Side-chain swaps in a nanobody against a bacterial ribonucleoside-diphosphate reductase

The target, ribonucleoside-diphosphate reductase: MHAIIYTKPNCPKCRLTDARLSMPHTTRLATDDDYTRFRAKGYQSMPVVQVYRGGTVVDEWSDLQVDSINRWNHA

The starting nanobody, numbered sequentially along its chain: QVQLQESGGGLVQPGGSLRLSCAASGSISGLDAMGWYRQAPGKQRELVAAIFSGGTTVYADSVKGRFTISRDNAKNTVYLQMNSLKPEDTAVYYCTAENLSRRLDYWGQGTQVTVSS

In silico complex, binder last:
């Protein structure tokens, strides 16, 4: 499994999510297309995190979510 | 190098309260966040709460409404007020401090909190 952390400039919540998520992950600066997709899902705050298994998103959240971080660190 | 000194742990009955303190000293310029982790026997460490230098706070759902994190920026001290304590809150609580841009993190030695009749 691998997570993608979508970030923005000057985002302490993005940096803390990156620092504390221990599962395999990469960070990616969100593009305008990414913002459009995330707003369509109702996400209003960065970061947005998507967890993939075999090309399928199996978990997803926006903002700094302590329980999501803990869940994947324990998995 | 940053040193973290926790205090305020102990034994309390269910429904009781404790206040944890953590003072940061040393090269403390550039710390972006401070927070608390806990580790119960036989479990992995989990993030409990964090506070950013700008005042934003975050909590694990299991402690929302019962625990409050706060920070005295002038003293570089973080507090965790723990109310309505439950036996499942029993753990070693570790203070943390982070320089997130330099990817440096610091950990205290931990303080035991035991909630039991």
């Amino acid at each position: 499994m691998h997570a993608i952390i979508y970030t923005k400039p000057n985002c302490p919540k993005c940096r803390l999510t990156d620092a504390r998520l221990s599962m395999p992950h990469t960070t990616r600066l969100a593009t305008d297309d990414d913002y459009t997709r995330f707003r369509a899902k109702g996400y209003q705050s960065m970061p947005v995190v998507q967890v993939y298994r075999g090309g399928t998103v199996v978990d997803e959240w926006s903002d700094l979510q302590v329980d999501s971080i803990n869940r994947w660190n324990h998995a | 190098q940053v040193q973290l000194q926790e205090s305020g742990g102990g034994l309390v009955q269910p429904g009781g309260s404790l206040r944890l303190s953590c003072a940061a000293s040393g090269s403390i310029s550039g710390l972006d966040a401070m927070g608390w982790y806990r580790q119960a026997p036989g479990k992995q460490r989990e993030l409990v709460a964090a506070i950013f230098s700008g005042g934003t706070t975050v909590y694990a759902d299991s402690v929302k409404g019962r625990f409050t994190i706060s920070r005295d920026n002038a003293k570089n001290t973080v507090y965790l007020q723990m109310n309505s304590l439950k036996p499942e809150d029993t753990a070693v609580y570790y203070c943390t401090a982070e320089n997130l841009s330099r990817r440096l993190d610091y950990w205290g030695q931990g303080t035991q909190v035991t909630v039991s009749s």

Every structure and binding effect here is computed, not measured.

The first mutant swaps Leu100 to Trp in the nanobody's CDR3 loop, where the leucine rests against Arg15 and Leu16 on a target helix. This variant is dropped, as it is predicted to bind far worse. No reliable pose emerges, so its contacts are unknown, but the indole may be too bulky for the spot.

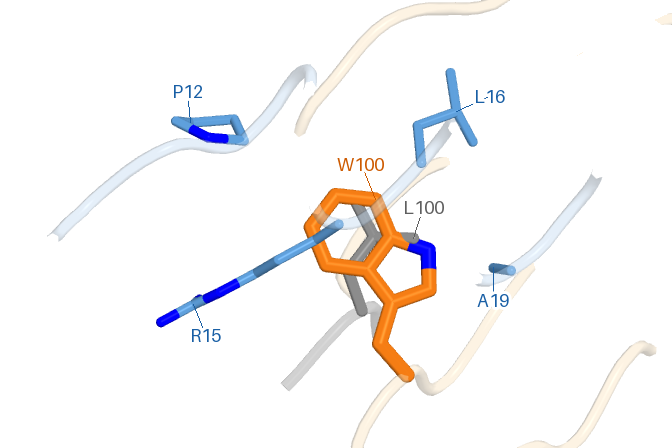
Leu100 to Trp near the target's Arg15 and Leu16, with the old side chain gray, the new one orange and target residues blue. Dashes in these pictures mark polar contacts in a single prediction; only those that persist from model to model count as bonds in the text.

Also in CDR3, Arg103 forms a salt bridge with the target's Asp18. Swap Arg103 to Thr and the binder ends up much weaker in the prediction. It has no dependable pose, plausibly because short, neutral threonine cannot replace the charge pair.

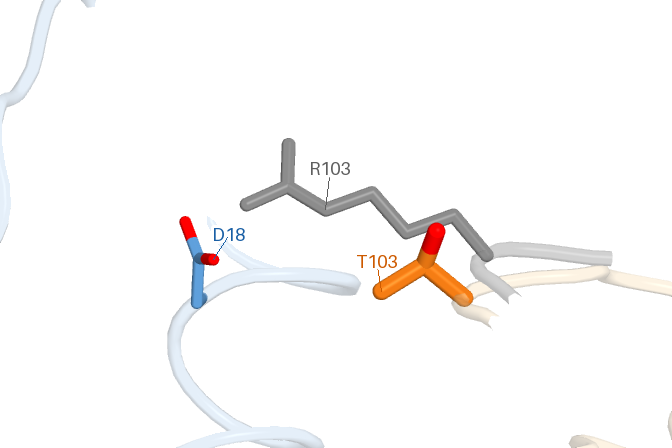
Arg103 to Thr beside the target's Asp18.

The next mutant pairs Leu100 to Thr with Asp105 to Phe, whose CDR3 aspartate makes a salt bridge with the target's Arg20. Predicted affinity worsens. Thr100 keeps the target's Arg15 but loses Leu16, and Phe105 lies against Arg20. The binder's Thr96 gains a hydrogen bond to that arginine, while its Glu98 stops packing there. Either swap could be responsible.

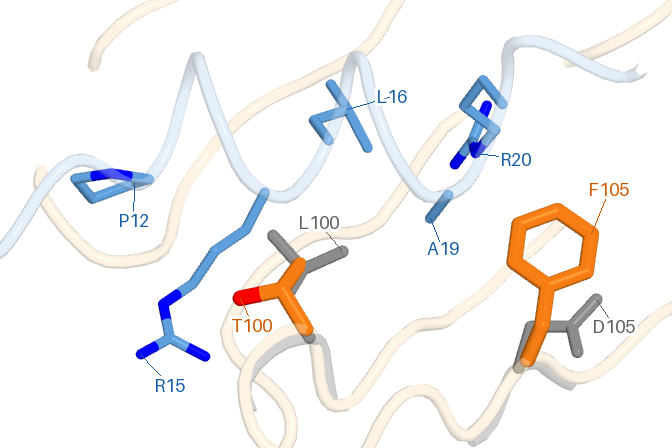
Leu100 to Thr and Asp105 to Phe near the target's Arg15, Leu16 and Arg20.

Leu100 to Val shortens the side chain that spans the target's Arg15 and Leu16. This variant is set aside, with weaker predicted binding. Valine, like threonine, reaches only Arg15, suggesting that hydrophobic character needs leucine's length to be fully useful here.

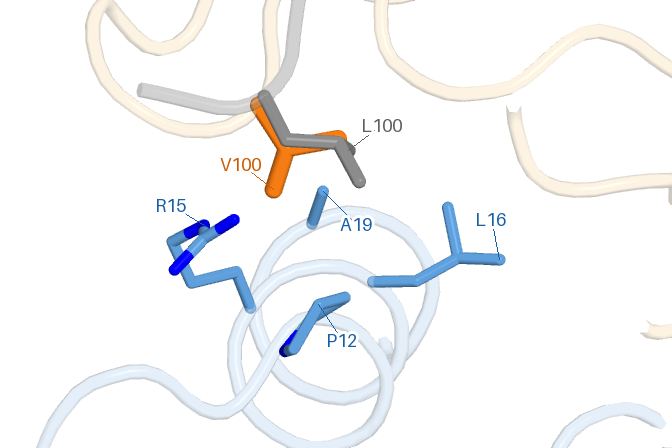
Leu100 to Val near the target's Arg15 and Leu16.

Leu100 to Asp and Arg103 to Glu put acids at the binder positions facing the target's Arg15, Leu16 and Asp18. With both swapped in, the binder is predicted to be far weaker. The pose is uncertain. Glu103 could repel Asp18, and Asp100 would set a charge against Leu16, but their effects cannot be separated.

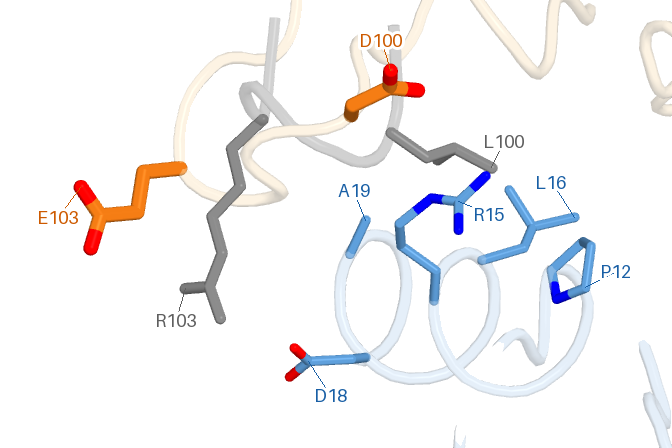
Leu100 to Asp and Arg103 to Glu near the target's Arg15, Leu16 and Asp18.

Leu100 to Asn offers the target's Arg15 and Leu16 a polar side chain of roughly the same shape. Computed affinity falls sharply. No trustworthy pose is found, and the likely lesson is that an amide cannot stand in for leucine's nonpolar tip.

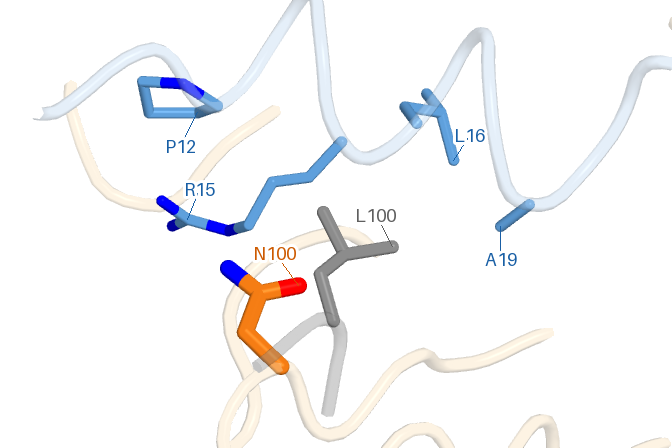
Leu100 to Asn, overlaid on the earlier pose, near the target's Arg15 and Leu16.

Arg103 to Tyr replaces the partner of the target's Asp18 with a long aromatic residue. The variant is discarded, as modelled binding is far worse. Its placement is unresolved. Tyrosine can donate a hydrogen bond, but like threonine it lacks the positive charge that seems to matter.

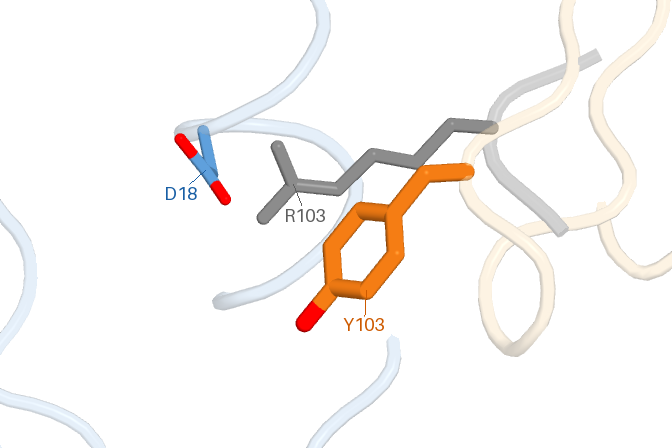
Arg103 to Tyr beside the target's Asp18.

In CDR2, Val58 nestles against the target's Leu64 and Val66. Swap Val58 to Asp and the expected result is a much weaker binder. No clear pose forms, probably because a carboxylate would shed water against this greasy patch and find no partner.

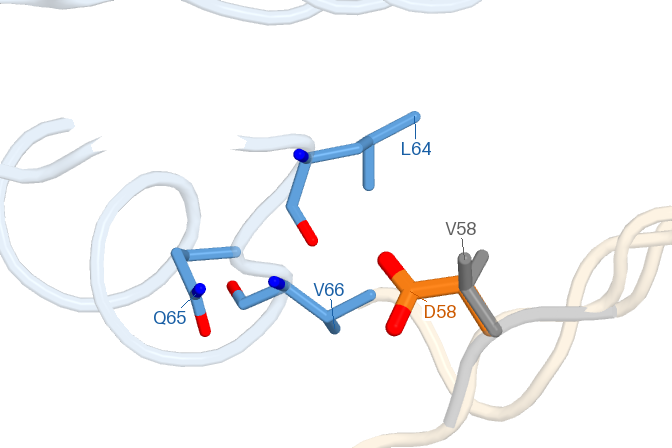
Val58 to Asp, overlaid on the earlier pose, near the target's Leu64 and Val66.

Phe52 to Met alters a CDR2 residue that touches the target's Pro12, Lys13, Leu16 and Leu64. Predicted affinity drops steeply. Without a reliable pose the cause is unclear, though flexible methionine may fill this space less firmly than a ring.

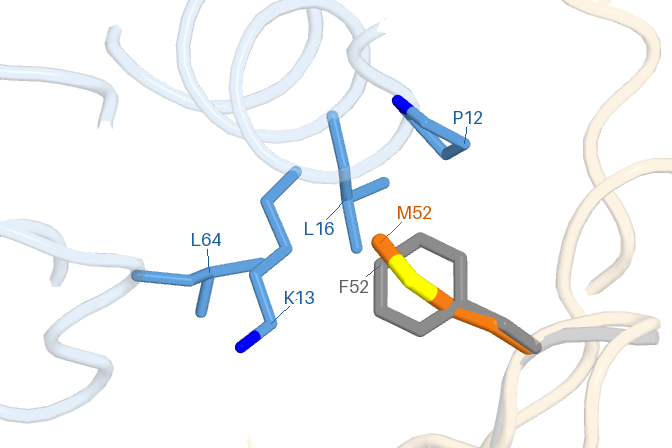
Phe52 to Met, overlaid on the earlier pose, among the target's Pro12, Lys13, Leu16 and Leu64.

Val58 to Ser and Arg103 to Phe change both the contact with the target's Leu64 and Val66 and the bridge to its Asp18. This variant is dropped for far poorer predicted binding. It gives no convincing pose. Losing either the nonpolar contact or the charge could account for that.

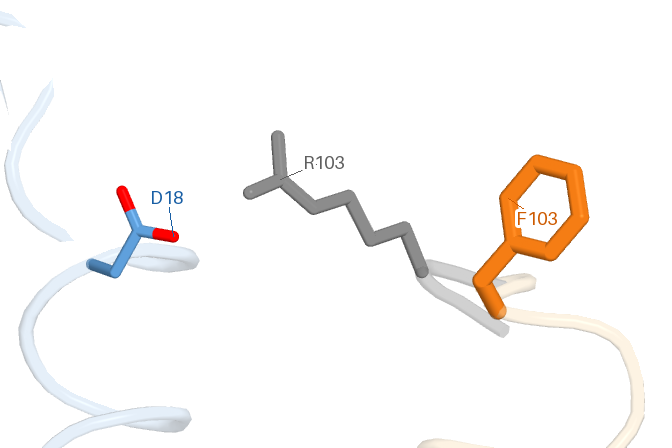
Arg103 to Phe, overlaid on the earlier pose, beside the target's Asp18.

Glu98 in CDR3 leans on the target's Leu16 and Arg20 and forms a salt bridge with the latter. Swap Glu98 to Ser and the binder ends up stronger in the prediction, so this becomes the working design. Serine makes just a hydrogen bond to Arg20. A small, neutral group may fit here without the cost of burying a charge.

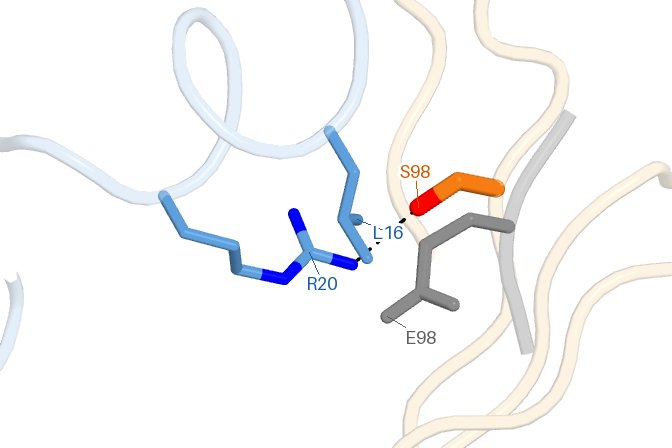
Glu98 to Ser near the target's Leu16 and Arg20.

Tyr59 to Leu changes a CDR2 residue that only grazes the target's Val66. Predicted affinity is about the same as the working design's, and the swap is not kept. Leucine is equally peripheral, so there is probably little to gain or lose.

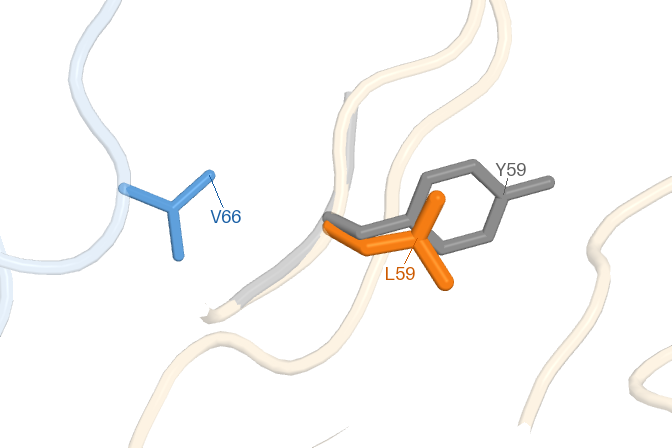
Tyr59 to Leu beside the target's Val66.

Asp105 to Asn removes the charge from the binder's remaining salt bridge to the target's Arg20. This variant is a keeper, predicted to bind better, and becomes the working design. Asparagine holds Arg20 through a hydrogen bond. As at position 98, a neutral polar group may be cheaper to pull out of water than an acid.

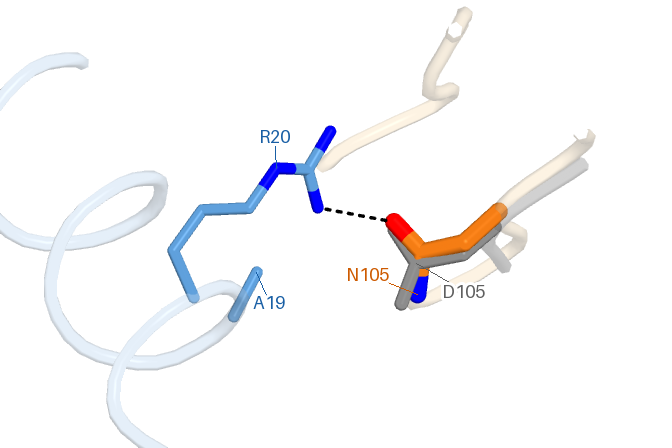
Asp105 to Asn near the target's Ala19 and Arg20.

The next mutant combines Thr56 to Ser, at a CDR2 position brushing the target's Lys13, with Ser98 to Asp, where serine hydrogen-bonds to the target's Arg20. Together they give a far weaker predicted binder. Ser56 stays marginal, while Asp98 forms a salt bridge with Arg20. The acid is the likelier cause, given the earlier gain from removing glutamate, but it is not tested alone.

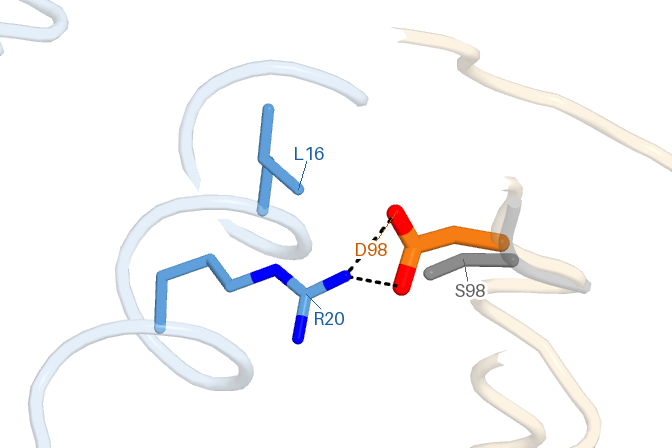
Ser98 to Asp near the target's Leu16 and Arg20.

Phe52 to Ile comes with Thr96 to Ile. The phenylalanine contacts the target's Pro12, Lys13, Leu16 and Leu64, while the CDR3 threonine hardly reaches its Arg20. Computed affinity improves, and both swaps enter the working design. Ile52 keeps all but Leu64, and Ile96 and the binder's framework Leu47 now press against Arg20. Nonpolar cover for that arginine may help, and branched isoleucine may sit more firmly at 52 than methionine, but neither swap can be credited alone.

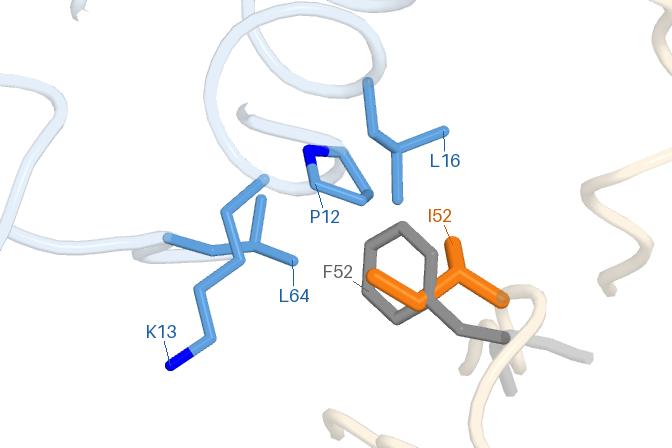
Phe52 to Ile among the target's Pro12, Lys13, Leu16 and Leu64.

Ser98 to Tyr puts a large ring in place of the small hydrogen-bond partner of the target's Arg20. The variant is dropped, with far worse predicted binding. Tyr98 lies against the target's Leu16 and Arg20, and the binder's Tyr37 gains a hydrogen bond to Arg20, but its Leu47 and Ile96 lose their packing there. The ring appears to crowd out a better arrangement.

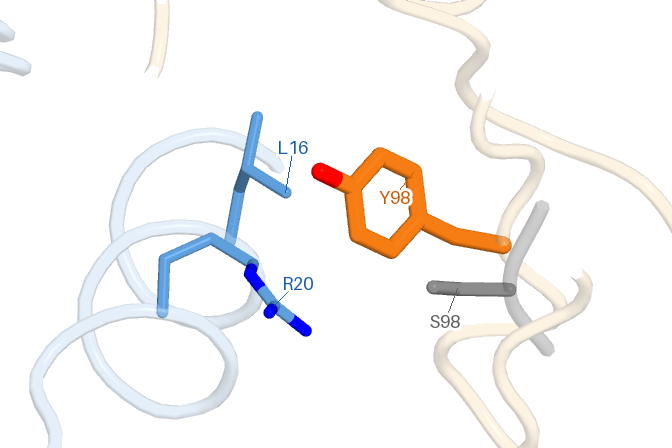
Ser98 to Tyr near the target's Leu16 and Arg20.

Tyr59, still at the fringe of the target's Val66, is revisited in the updated working design. Swap Tyr59 to Leu and predicted binding is much the same, so tyrosine stays. Leucine again only skims Val66, consistent with a minor role for this position.

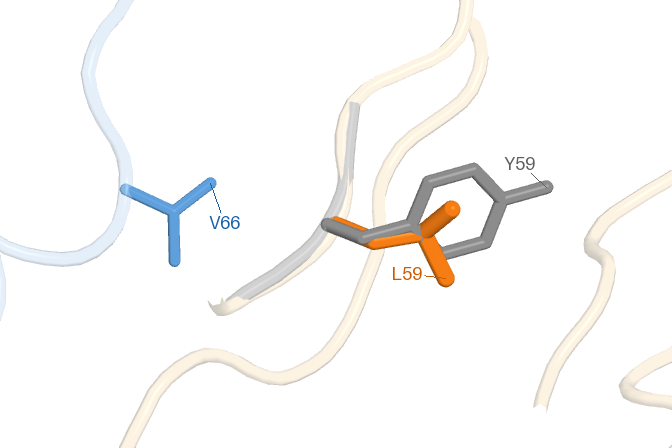
Tyr59 to Leu next to the target's Val66.

Ala33 to Gly trims a CDR1 residue in faint contact with the target's Leu16 and Arg20, and Ser101 to Thr enlarges a CDR3 residue with no lasting target contact. Modelled affinity is essentially maintained, and neither is kept. Gly33 remains marginal and Thr101 just brushes the target's Arg15, probably too lightly to matter.

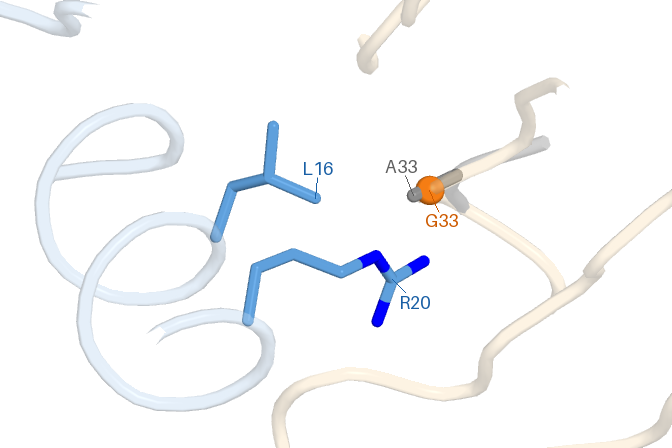
Ala33 to Gly near the target's Leu16 and Arg20.

Ser101 to Tyr gives much greater reach to that same uninvolved binder position. This variant shows no real gain or loss in predicted binding, so serine stays. The ring does rest on the target's Arg15, but the added contact brings no evident benefit, and the contacts do not show why.

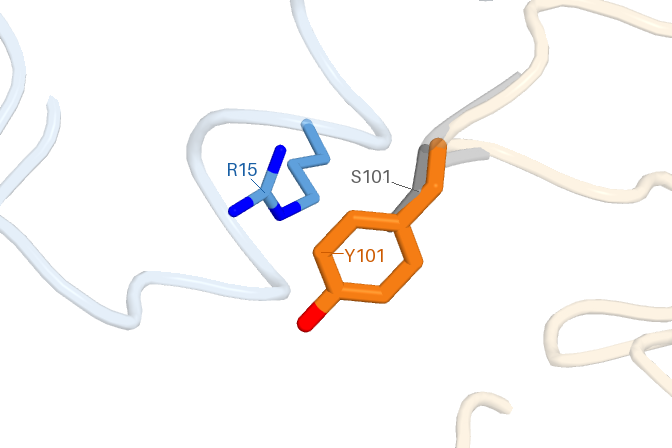
Ser101 to Tyr beside the target's Arg15.

The best design overall carries Phe52 to Ile, Thr96 to Ile, Glu98 to Ser and Asp105 to Asn. It has a confidently modelled interface and is predicted to bind far better than the starting nanobody.

Its sequence: QVQLQESGGGLVQPGGSLRLSCAASGSISGLDAMGWYRQAPGKQRELVAAIISGGTTVYADSVKGRFTISRDNAKNTVYLQMNSLKPEDTAVYYCIASNLSRRLNYWGQGTQVTVSS

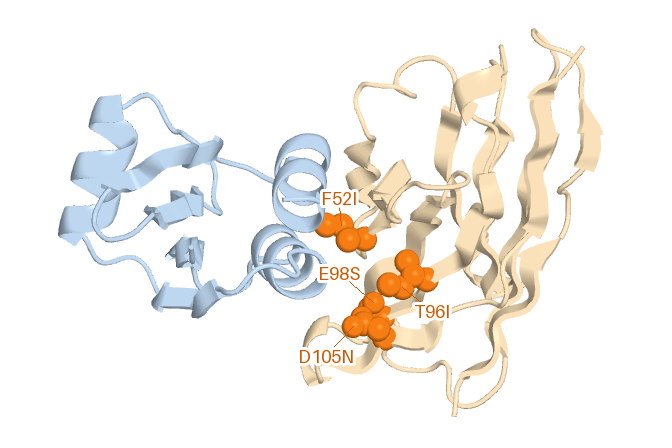
The final complex, with the target pale blue, the binder pale orange and the changed side chains as orange spheres.

Around the target's Arg20, the predictions favor neutral partners: hydrogen bonds from the binder's Ser98 and Asn105, with packing from its Tyr37, Leu47 and Ile96. They disfavor acids at 98 and 105, despite the salt bridges these form, and a bulky ring at 98. The target's Asp18 is different, since every mutant lacking the binder's Arg103 fares far worse.

Elsewhere the predictions favor well-fitted hydrophobic side chains: Leu100 on the target's Arg15 and Leu16, Val58 on its Leu64 and Val66, and Ile52 (tested only alongside Ile96) or the original phenylalanine on its Pro12, Lys13 and Leu16. The swaps to avoid are shorter, much larger or polar residues at 100, polar ones at 58 and methionine at 52. Binder positions 33, 59 and 101 tolerate the changes tried without benefit. The framework's Gln44, Arg45, Leu47 and Asp61 also contact the target, including its Asp67, Asn70 and His74, but are never varied, so their preferences remain unknown.